A binder for this site on an archaeal type II toxin of the RelE/ParE family had to grip a surface made largely of loops, where lysines and arginines lay among aromatic rings, aliphatic groups and exposed backbone. The chemical problem was to satisfy the polar groups while burying the nonpolar ones.

Target sequence: MNAEKTKQKLIEIFGDQIKFNKEFDKIFENLKKNMQSEFILWCTRCYENKELGSVPPKKEFRHLYVFFRKIGSGIRVVLIKEQNSHFISLILNNHKAYDDERIKLGYKKSSYYGS

Starting binder, a minibinder of 82 residues: QLKYYQDYSKEELAERKSQLLSFLKENLSEKLSKDQKENIVENVQAYLPYVDTDKLLRELQKASAKEILKIVKEYFKEGESQ

A model of the two together, with the target as the first chain:
Amino acid sequence: MNAEKTKQKLIEIFGDQIKFNKEFDKIFENLKKNMQSEFILWCTRCYENKELGSVPPKKEFRHLYVFFRKIGSGIRVVLIKEQNSHFISLILNNHKAYDDERIKLGYKKSSYYGS
Amino acid sequence: QLKYYQDYSKEELAERKSQLLSFLKENLSEKLSKDQKENIVENVQAYLPYVDTDKLLRELQKASAKEILKIVKEYFKEGESQ
């Protein structure tokens, strides 16, 4: 599935306020089909409250609800819900960028848990 | 570590506890992934900053979703007695 079709599907689920990082298209289209399906399913589960997120520890981000996911060995995902039901979807292709995002929000690095 | 969890209000902590318990009750029949179990540990630690996270994660890795709910409730019960 190409990135544009996937973005349109996510917009239908989350609303037209959802945003994607600039690397989304490149990273998503380089995923194997099963990993693309895992990503879409996980996003749907987040929307349906079937995945556990958390409110960031830092005060300036307490209006957010954040979900984290690992897909395969190299892909890490950050999905951010704002108080008004807007979602921001990020796909990152390295552990440093993922850990930098976690630290920015006030979380521990994912390597603390062996990931 | 203590500074990390000192930033939450009592109301924010109660809400996190409620969200975690509701998630577990709604997902009793599911097999929880490693990532979901790590997220559970992180949510427990927000409420109980002194929890032994390595021990808790090991307990969750062995447990079914129903057992995980019981384990988390026991941690909250013990933490409230302190």
């Amino acid at each position: 599935m190409n990135a544009e079709k996937t973005k349109q599907k996510l917009i239908e689920i989350f609303g037209d306020q959802i945003k994607f990082n600039k690397e989304f298209d490149k990273i998503f289209e380089n995923l194997k089909k099963n990993m693309q399906s895992e990503f879409i399913l996980w996003c749907t589960r987040c929307y349906e409250n079937k995945e556990l997120g958390s409110v960031p520890p830092k005060k300036e981000f307490r209006h957010l609800y954040v979900f984290f996911r690992k897909i395969g060995s190299g892909i890490r995902v950050v999905l951010i819900k704002e108080q008004n039901s807007h979602f921001i979807s990020l796909i990152l292709n390295n552990h440093k960028a993922y850990d930098d995002e976690r630290i920015k929000l006030g979380y521990k690095k994912s390597s603390y848990y062996g990931s | 570590q203590l500074k990390y969890y000192q930033d939450y209000s009592k109301e924010e902590l109660a809400e996190r506890k409620s969200q975690l318990l509701s998630f577990l009750k709604e997902n009793l029949s599911e097999k929880l992934s490693k990532d979901q179990k790590e997220n559970i540990v992180e949510n427990v630690q927000a409420y109980l900053p002194y929890v032994d996270t390595d021990k808790l994660l090991r307990e969750l890795q062995k447990a079914s979703a129903k057992e995980i709910l019981k384990i988390v409730k026991e941690y909250f019960k013990e933490g409230e007695s302190q």

All structures and effects described here were computed, not measured in experiments. Each mutant was compared with the reference, the best design up to that point. Substitutions were always in the binder.

## Positions 35 and 36

Changing aspartate 35 to histidine and glutamine 36 to methionine sharply decreased predicted affinity. In helix 3, Asp35 had packed against target Lys70 and hydrogen-bonded to its backbone, while Gln36 had bonded to target Glu51. The mutant had no reliable pose, and neither substitution could be blamed individually.

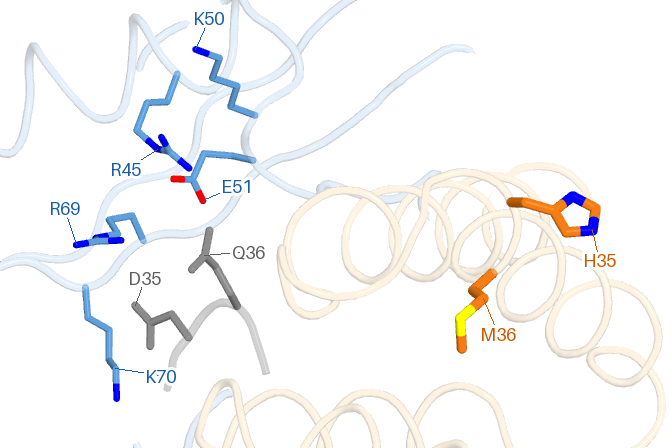
Aspartate 35 to histidine and glutamine 36 to methionine, overlaid on the earlier pose near target Glu51 and Lys70, with old side chains gray, new ones orange and target residues blue. Only one of the repeated predictions is pictured each time, with dashes for its possible hydrogen bonds; the discussion ignores those that don't recur across predictions.

## Positions 26 and 27

Glutamate 26 to tyrosine with asparagine 27 to tryptophan was predicted to be deleterious. Glu26, in helix 2, had made no persistent target contact, and the loop residue Asn27 had only grazed target Arg45. The two large rings yielded no dependable pose, for reasons these sparse contacts did not reveal.

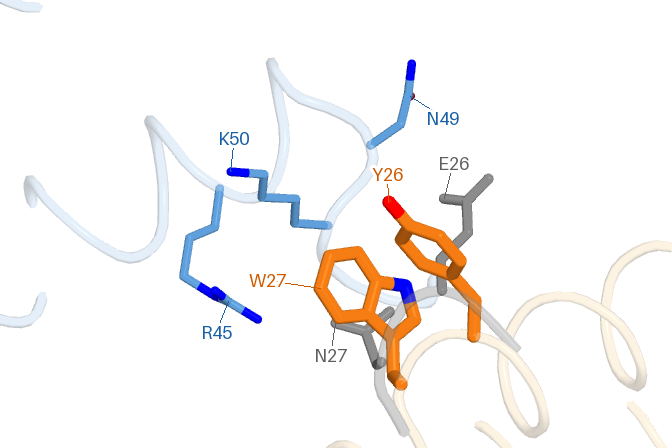
Glutamate 26 to tyrosine and asparagine 27 to tryptophan near target Arg45, Asn49 and Lys50.

## Position 36

Glutamine 36 to histidine alone made the design less likely to bind, by the model, and left its placement uncertain. A rigid imidazole may have fitted beside target Glu51 less readily than the flexible amide that had bonded to it.

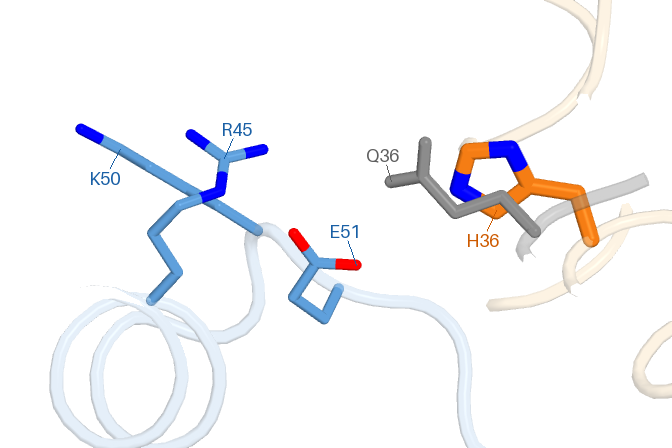
Glutamine 36 to histidine near target Lys50 and Glu51.

## Position 41

Valine 41 to proline was predicted to be strongly deleterious. Val41 had merely brushed target Tyr113, but it lay within helix 3. Proline lacks the amide hydrogen needed for helical bonding, so distortion of this helix plausibly explained why no convincing pose emerged.

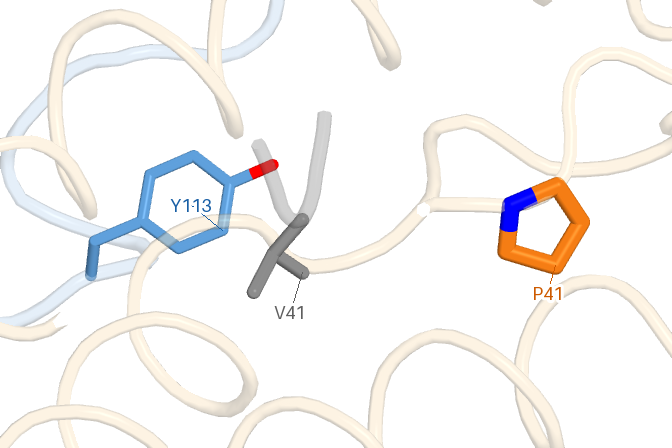
Valine 41 to proline, overlaid on the earlier pose beside target Tyr113.

## Positions 16 and 38

Arginine 16 to tyrosine with glutamate 38 to threonine was predicted to be neutral. In helix 2, Tyr16 packed on target Val55, replacing the arginine's hydrogen bond to that backbone, and Thr38 preserved the packing on target Tyr113. Binder Gln45 gained a bond to Tyr113, perhaps offsetting contacts lost by binder Tyr4, Asp35 and Asn39.

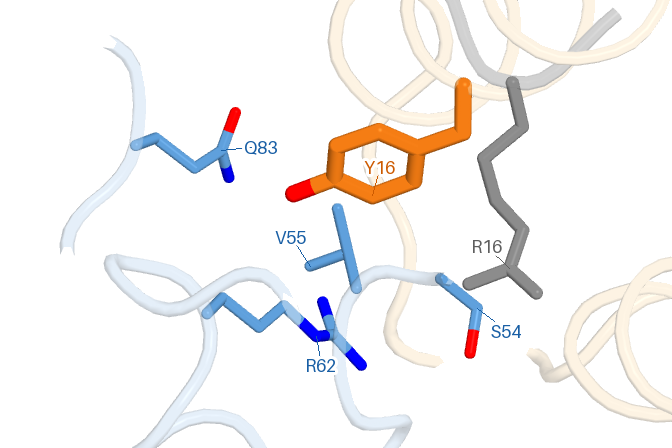
Arginine 16 to tyrosine near target Ser54 and Val55.

## Position 8

Tyrosine 8 to phenylalanine left predicted affinity essentially unchanged. Without its hydroxyl, this loop residue lost a hydrogen bond to the backbone of target Val55, but the ring packed on target Pro57 as well as Arg62. The ring therefore seemed more important than the hydroxyl.

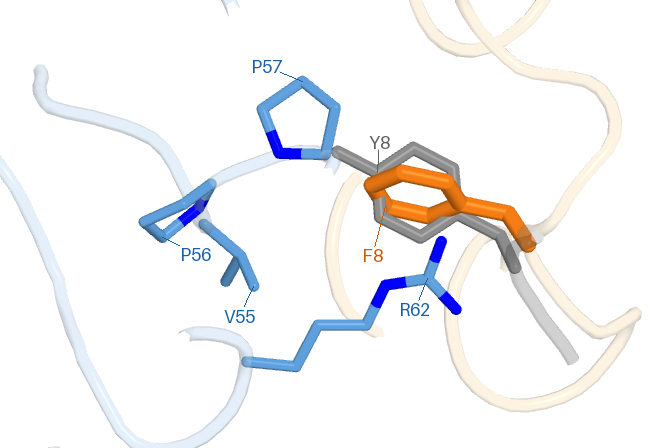
Tyrosine 8 to phenylalanine among target Val55, Pro57 and Arg62.

## Positions 4 and 16

With tyrosine 4 changed to histidine and arginine 16 to lysine, the design was about as likely to bind, by the model. His4, in helix 1, still packed on target Pro57 and added a backbone hydrogen bond to target Arg62. Lys16 rested against target Val55 without the arginine's hydrogen bond, which again appeared dispensable.

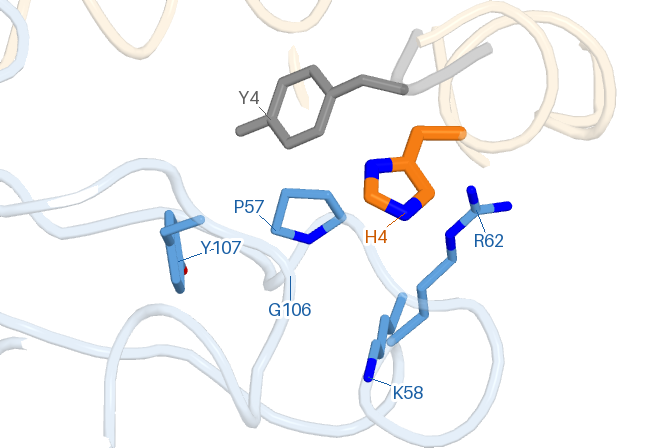
Tyrosine 4 to histidine near target Pro57 and Arg62.

## Positions 12 and 45

Predicted affinity fell steeply on changing glutamate 12 to aspartate and glutamine 45 to glutamate. Glu12, in helix 2, had lightly touched target Arg62, and Gln45, in helix 3, had grazed target Lys108 and Tyr113. Such marginal contacts did not explain why shortening one acid and adding another left no credible pose.

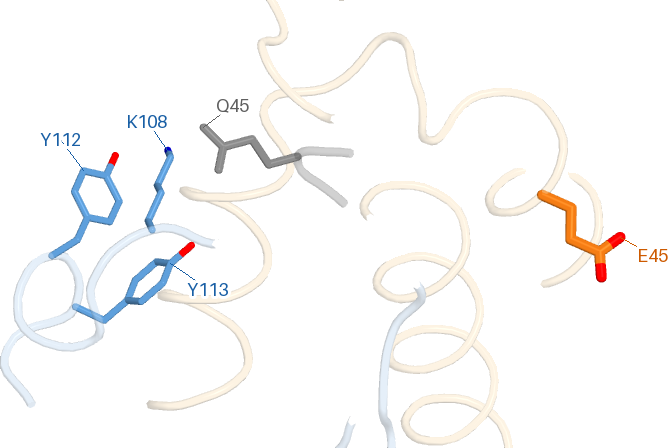
Glutamine 45 to glutamate, overlaid on the earlier pose near target Lys108 and Tyr113.

## Position 23

Phenylalanine 23 to leucine decreased predicted affinity. From helix 2, the phenyl ring had covered target Glu51 and Leu52. The mutant could not be placed reliably, suggesting that a smaller, branched side chain was a poor substitute for that flat surface.

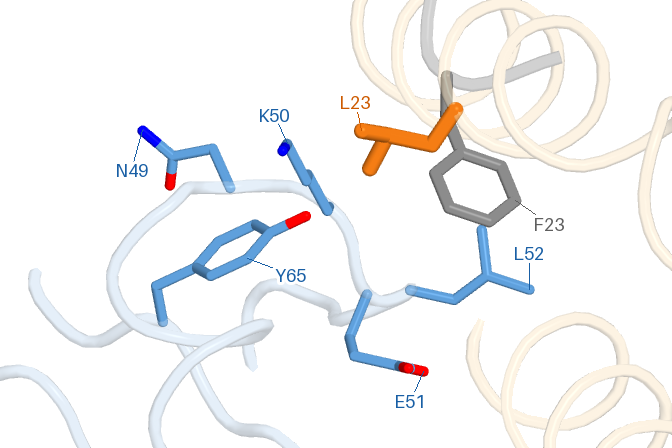
Phenylalanine 23 to leucine near target Glu51 and Leu52.

## Position 36

Glutamine 36 to tryptophan made binding far less likely, by the model. A bulky indole replaced the amide that had bonded to target Glu51, and no trustworthy pose remained. Together with the histidine mutant, this suggested that the position accommodated rings poorly.

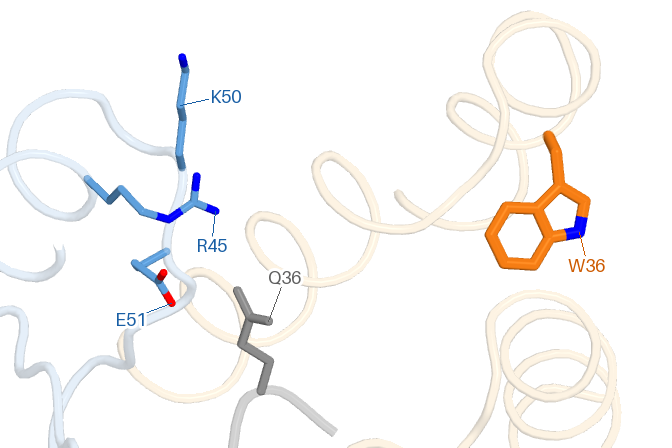
Glutamine 36 to tryptophan, overlaid on the earlier pose near target Lys50 and Glu51.

## Positions 4 and 7

Tyrosine 4 to glutamate with aspartate 7 to tyrosine caused a large decrease in predicted affinity. In helix 1, Tyr4 had packed on target Pro57, and Asp7 had made a backbone hydrogen bond to target Arg62. Losing the ring against proline or the acid near arginine could each have unsettled the pose, which was no longer well defined.

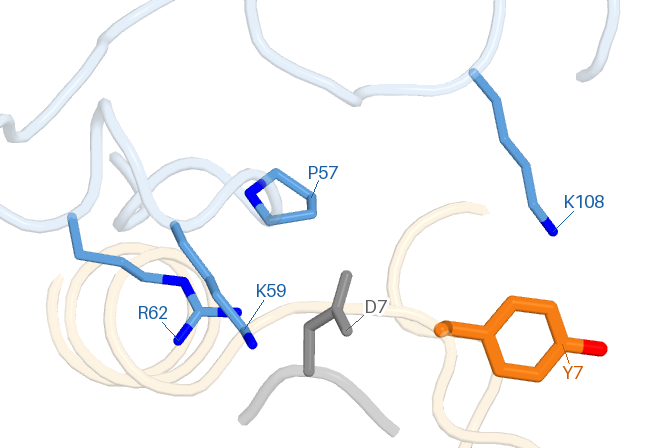
Aspartate 7 to tyrosine, overlaid on the earlier pose near target Pro57 and Arg62.

## Position 35

Aspartate 35 to tryptophan was predicted to be beneficial. The position gave up its contacts with target Lys70 and packed instead on target Trp42 and Arg69. An indole offers a broad face to both aromatic and arginine side chains, which probably outweighed the lost hydrogen bonds, including that of binder Asn39 to the backbone of target Leu52. This mutant became the reference.

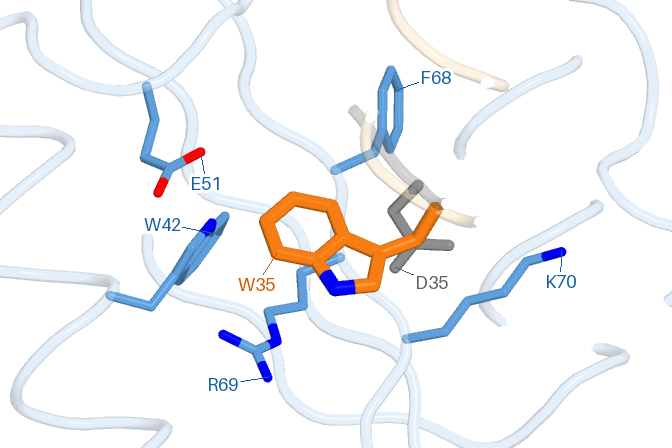
Aspartate 35 to tryptophan near target Trp42, Arg69 and Lys70.

## Position 23

On the Trp35 reference, phenylalanine 23 to tyrosine lowered predicted affinity. The ring still packed on target Glu51 and Leu52 but no longer on Lys50, and binder Gln36 lost its bond to Glu51. The added hydroxyl found no hydrogen-bond partner on the target.

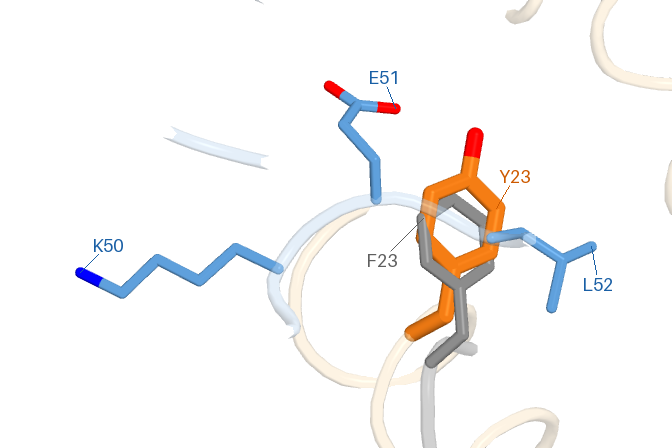
Phenylalanine 23 to tyrosine beside target Lys50, Glu51 and Leu52.

## Position 29

Serine 29 to glycine was predicted to be highly deleterious. Ser29 had no lasting target contact, so the interface did not account for the failure to find a clear pose. Glycine may have loosened the binder's loop between helices 2 and 3.

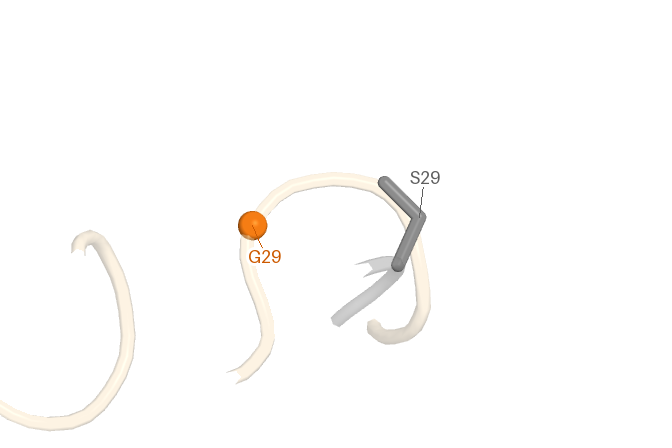
Serine 29 to glycine, overlaid on the earlier pose, with no target residue near enough to draw.

## Positions 16 and 23

Arginine 16 to isoleucine with phenylalanine 23 to tyrosine greatly increased predicted affinity, and this mutant became the reference. Arg16 had packed on target Ser54 and bonded to the Val55 backbone, whereas Ile16 made no consistent target contact. Tyr23 again packed on target Glu51 and Leu52, and the Gln36 bond was again lost. In helix 1, however, Tyr4 gained packing on target Gly106 and Tyr5 bonded to the backbone of target Lys108.

Because Tyr23 alone had been deleterious in the model, Ile16 evidently made the difference in this background, although it was never tested alone. Removing a long cation near a basic surface may have let helix 1 settle closer.

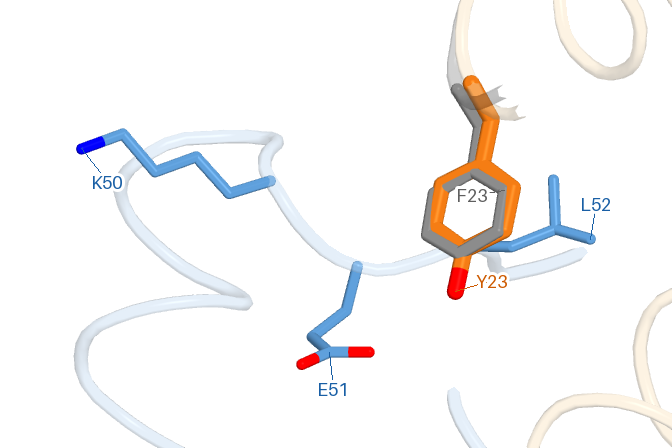
Phenylalanine 23 to tyrosine near target Lys50, Glu51 and Leu52.

## Positions 8 and 23

Tyrosine 8 to tryptophan with tyrosine 23 to threonine made the design much less likely to bind, by the model. Trp8 packed on target Val55, Lys59 and Arg62 and bonded to the Pro57 backbone, while Thr23 kept Leu52 but lost Glu51. The pose shifted, and despite new contacts elsewhere, helix 1 lost its hydrogen bonds to target Arg62 and Lys108. Either the larger ring or the missing one could have been responsible.

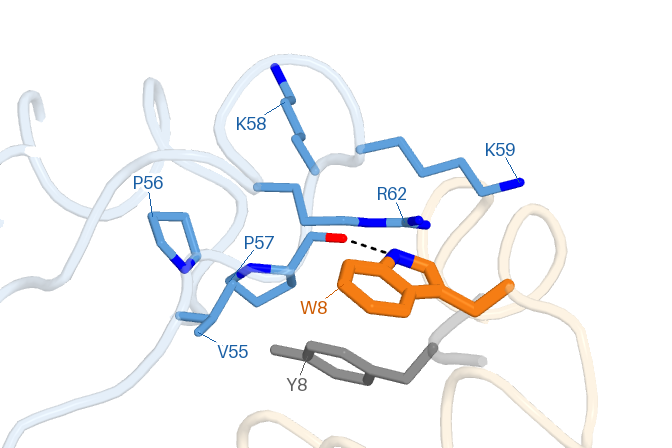
Tyrosine 8 to tryptophan among target Val55, Pro57, Lys59 and Arg62.

## Positions 38 and 42

Glutamate 38 to arginine with glutamate 42 to glutamine markedly decreased predicted affinity. In the reference, these helix 3 acids had formed salt bridges with target Lys70 and Arg102, respectively. Both bridges disappeared as the pose shifted: Arg38 packed on target Tyr112, and Gln42 met Tyr112 and bonded to Tyr113. The more positive helix probably suited this basic surface poorly.

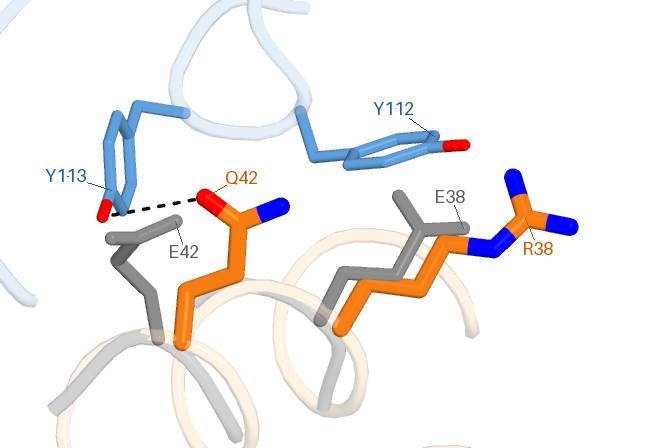
Glutamate 38 to arginine and glutamate 42 to glutamine near target Tyr112 and Tyr113, with the old binder overlaid on the new pose.

## Position 38

Glutamate 38 to methionine alone was predicted to be severely deleterious. Packing on target Tyr112 replaced the salt bridge to Lys70, the pose moved, and binder Tyr4 and Trp35 lost packing contacts. Thr38 had been tolerated in an earlier double mutant, when Glu38 lay against target Tyr113, so the charge may have mattered chiefly once it paired with Lys70.

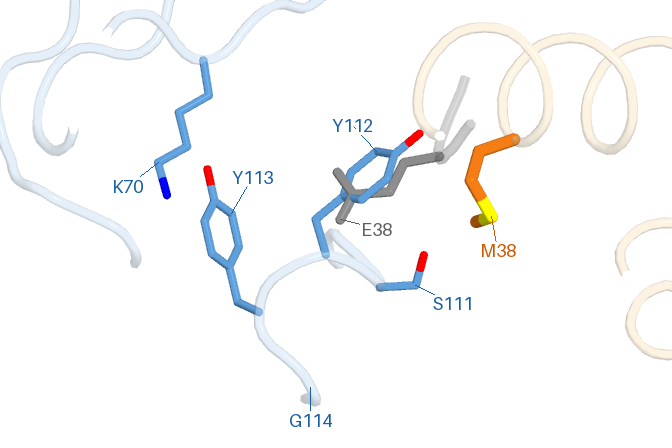
Glutamate 38 to methionine near target Lys70 and Tyr112.

## The resulting design

The best design carried arginine 16 to isoleucine, phenylalanine 23 to tyrosine and aspartate 35 to tryptophan. By the model, it was far more likely to bind than the starting design, and its interface was confidently predicted.

Final sequence: QLKYYQDYSKEELAEIKSQLLSYLKENLSEKLSKWQKENIVENVQAYLPYVDTDKLLRELQKASAKEILKIVKEYFKEGESQ

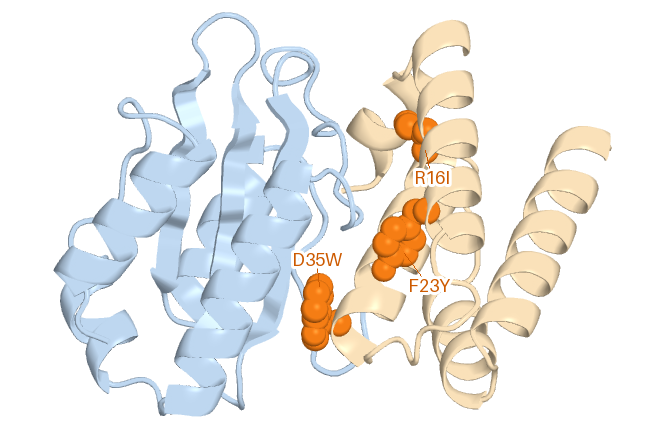
The final complex, with the target pale blue, the binder pale orange and the substituted side chains as orange spheres.

The predictions favored aromatic packing supported by well-placed acids. Rings at binder positions 4, 5 and 8 gathered around target Pro57, and Trp35 lay against target Trp42 and Arg69. Binder Leu20, Ile40, Asn43 and a ring at 23 surrounded target Leu52, with Tyr23 favored only alongside Ile16. Glutamates 12, 38 and 42 paired with target Arg62, Lys70 and Arg102, while Asn39 and Asn43 bonded to the target backbone.

The model disfavored smaller, nonaromatic residues at 23, rings at 36, loss of the acid at 38 once it was paired, proline within helix 3 and glycine at 29. The last two suggested that preserving the binder's own shape mattered even where it made little or no contact with the target.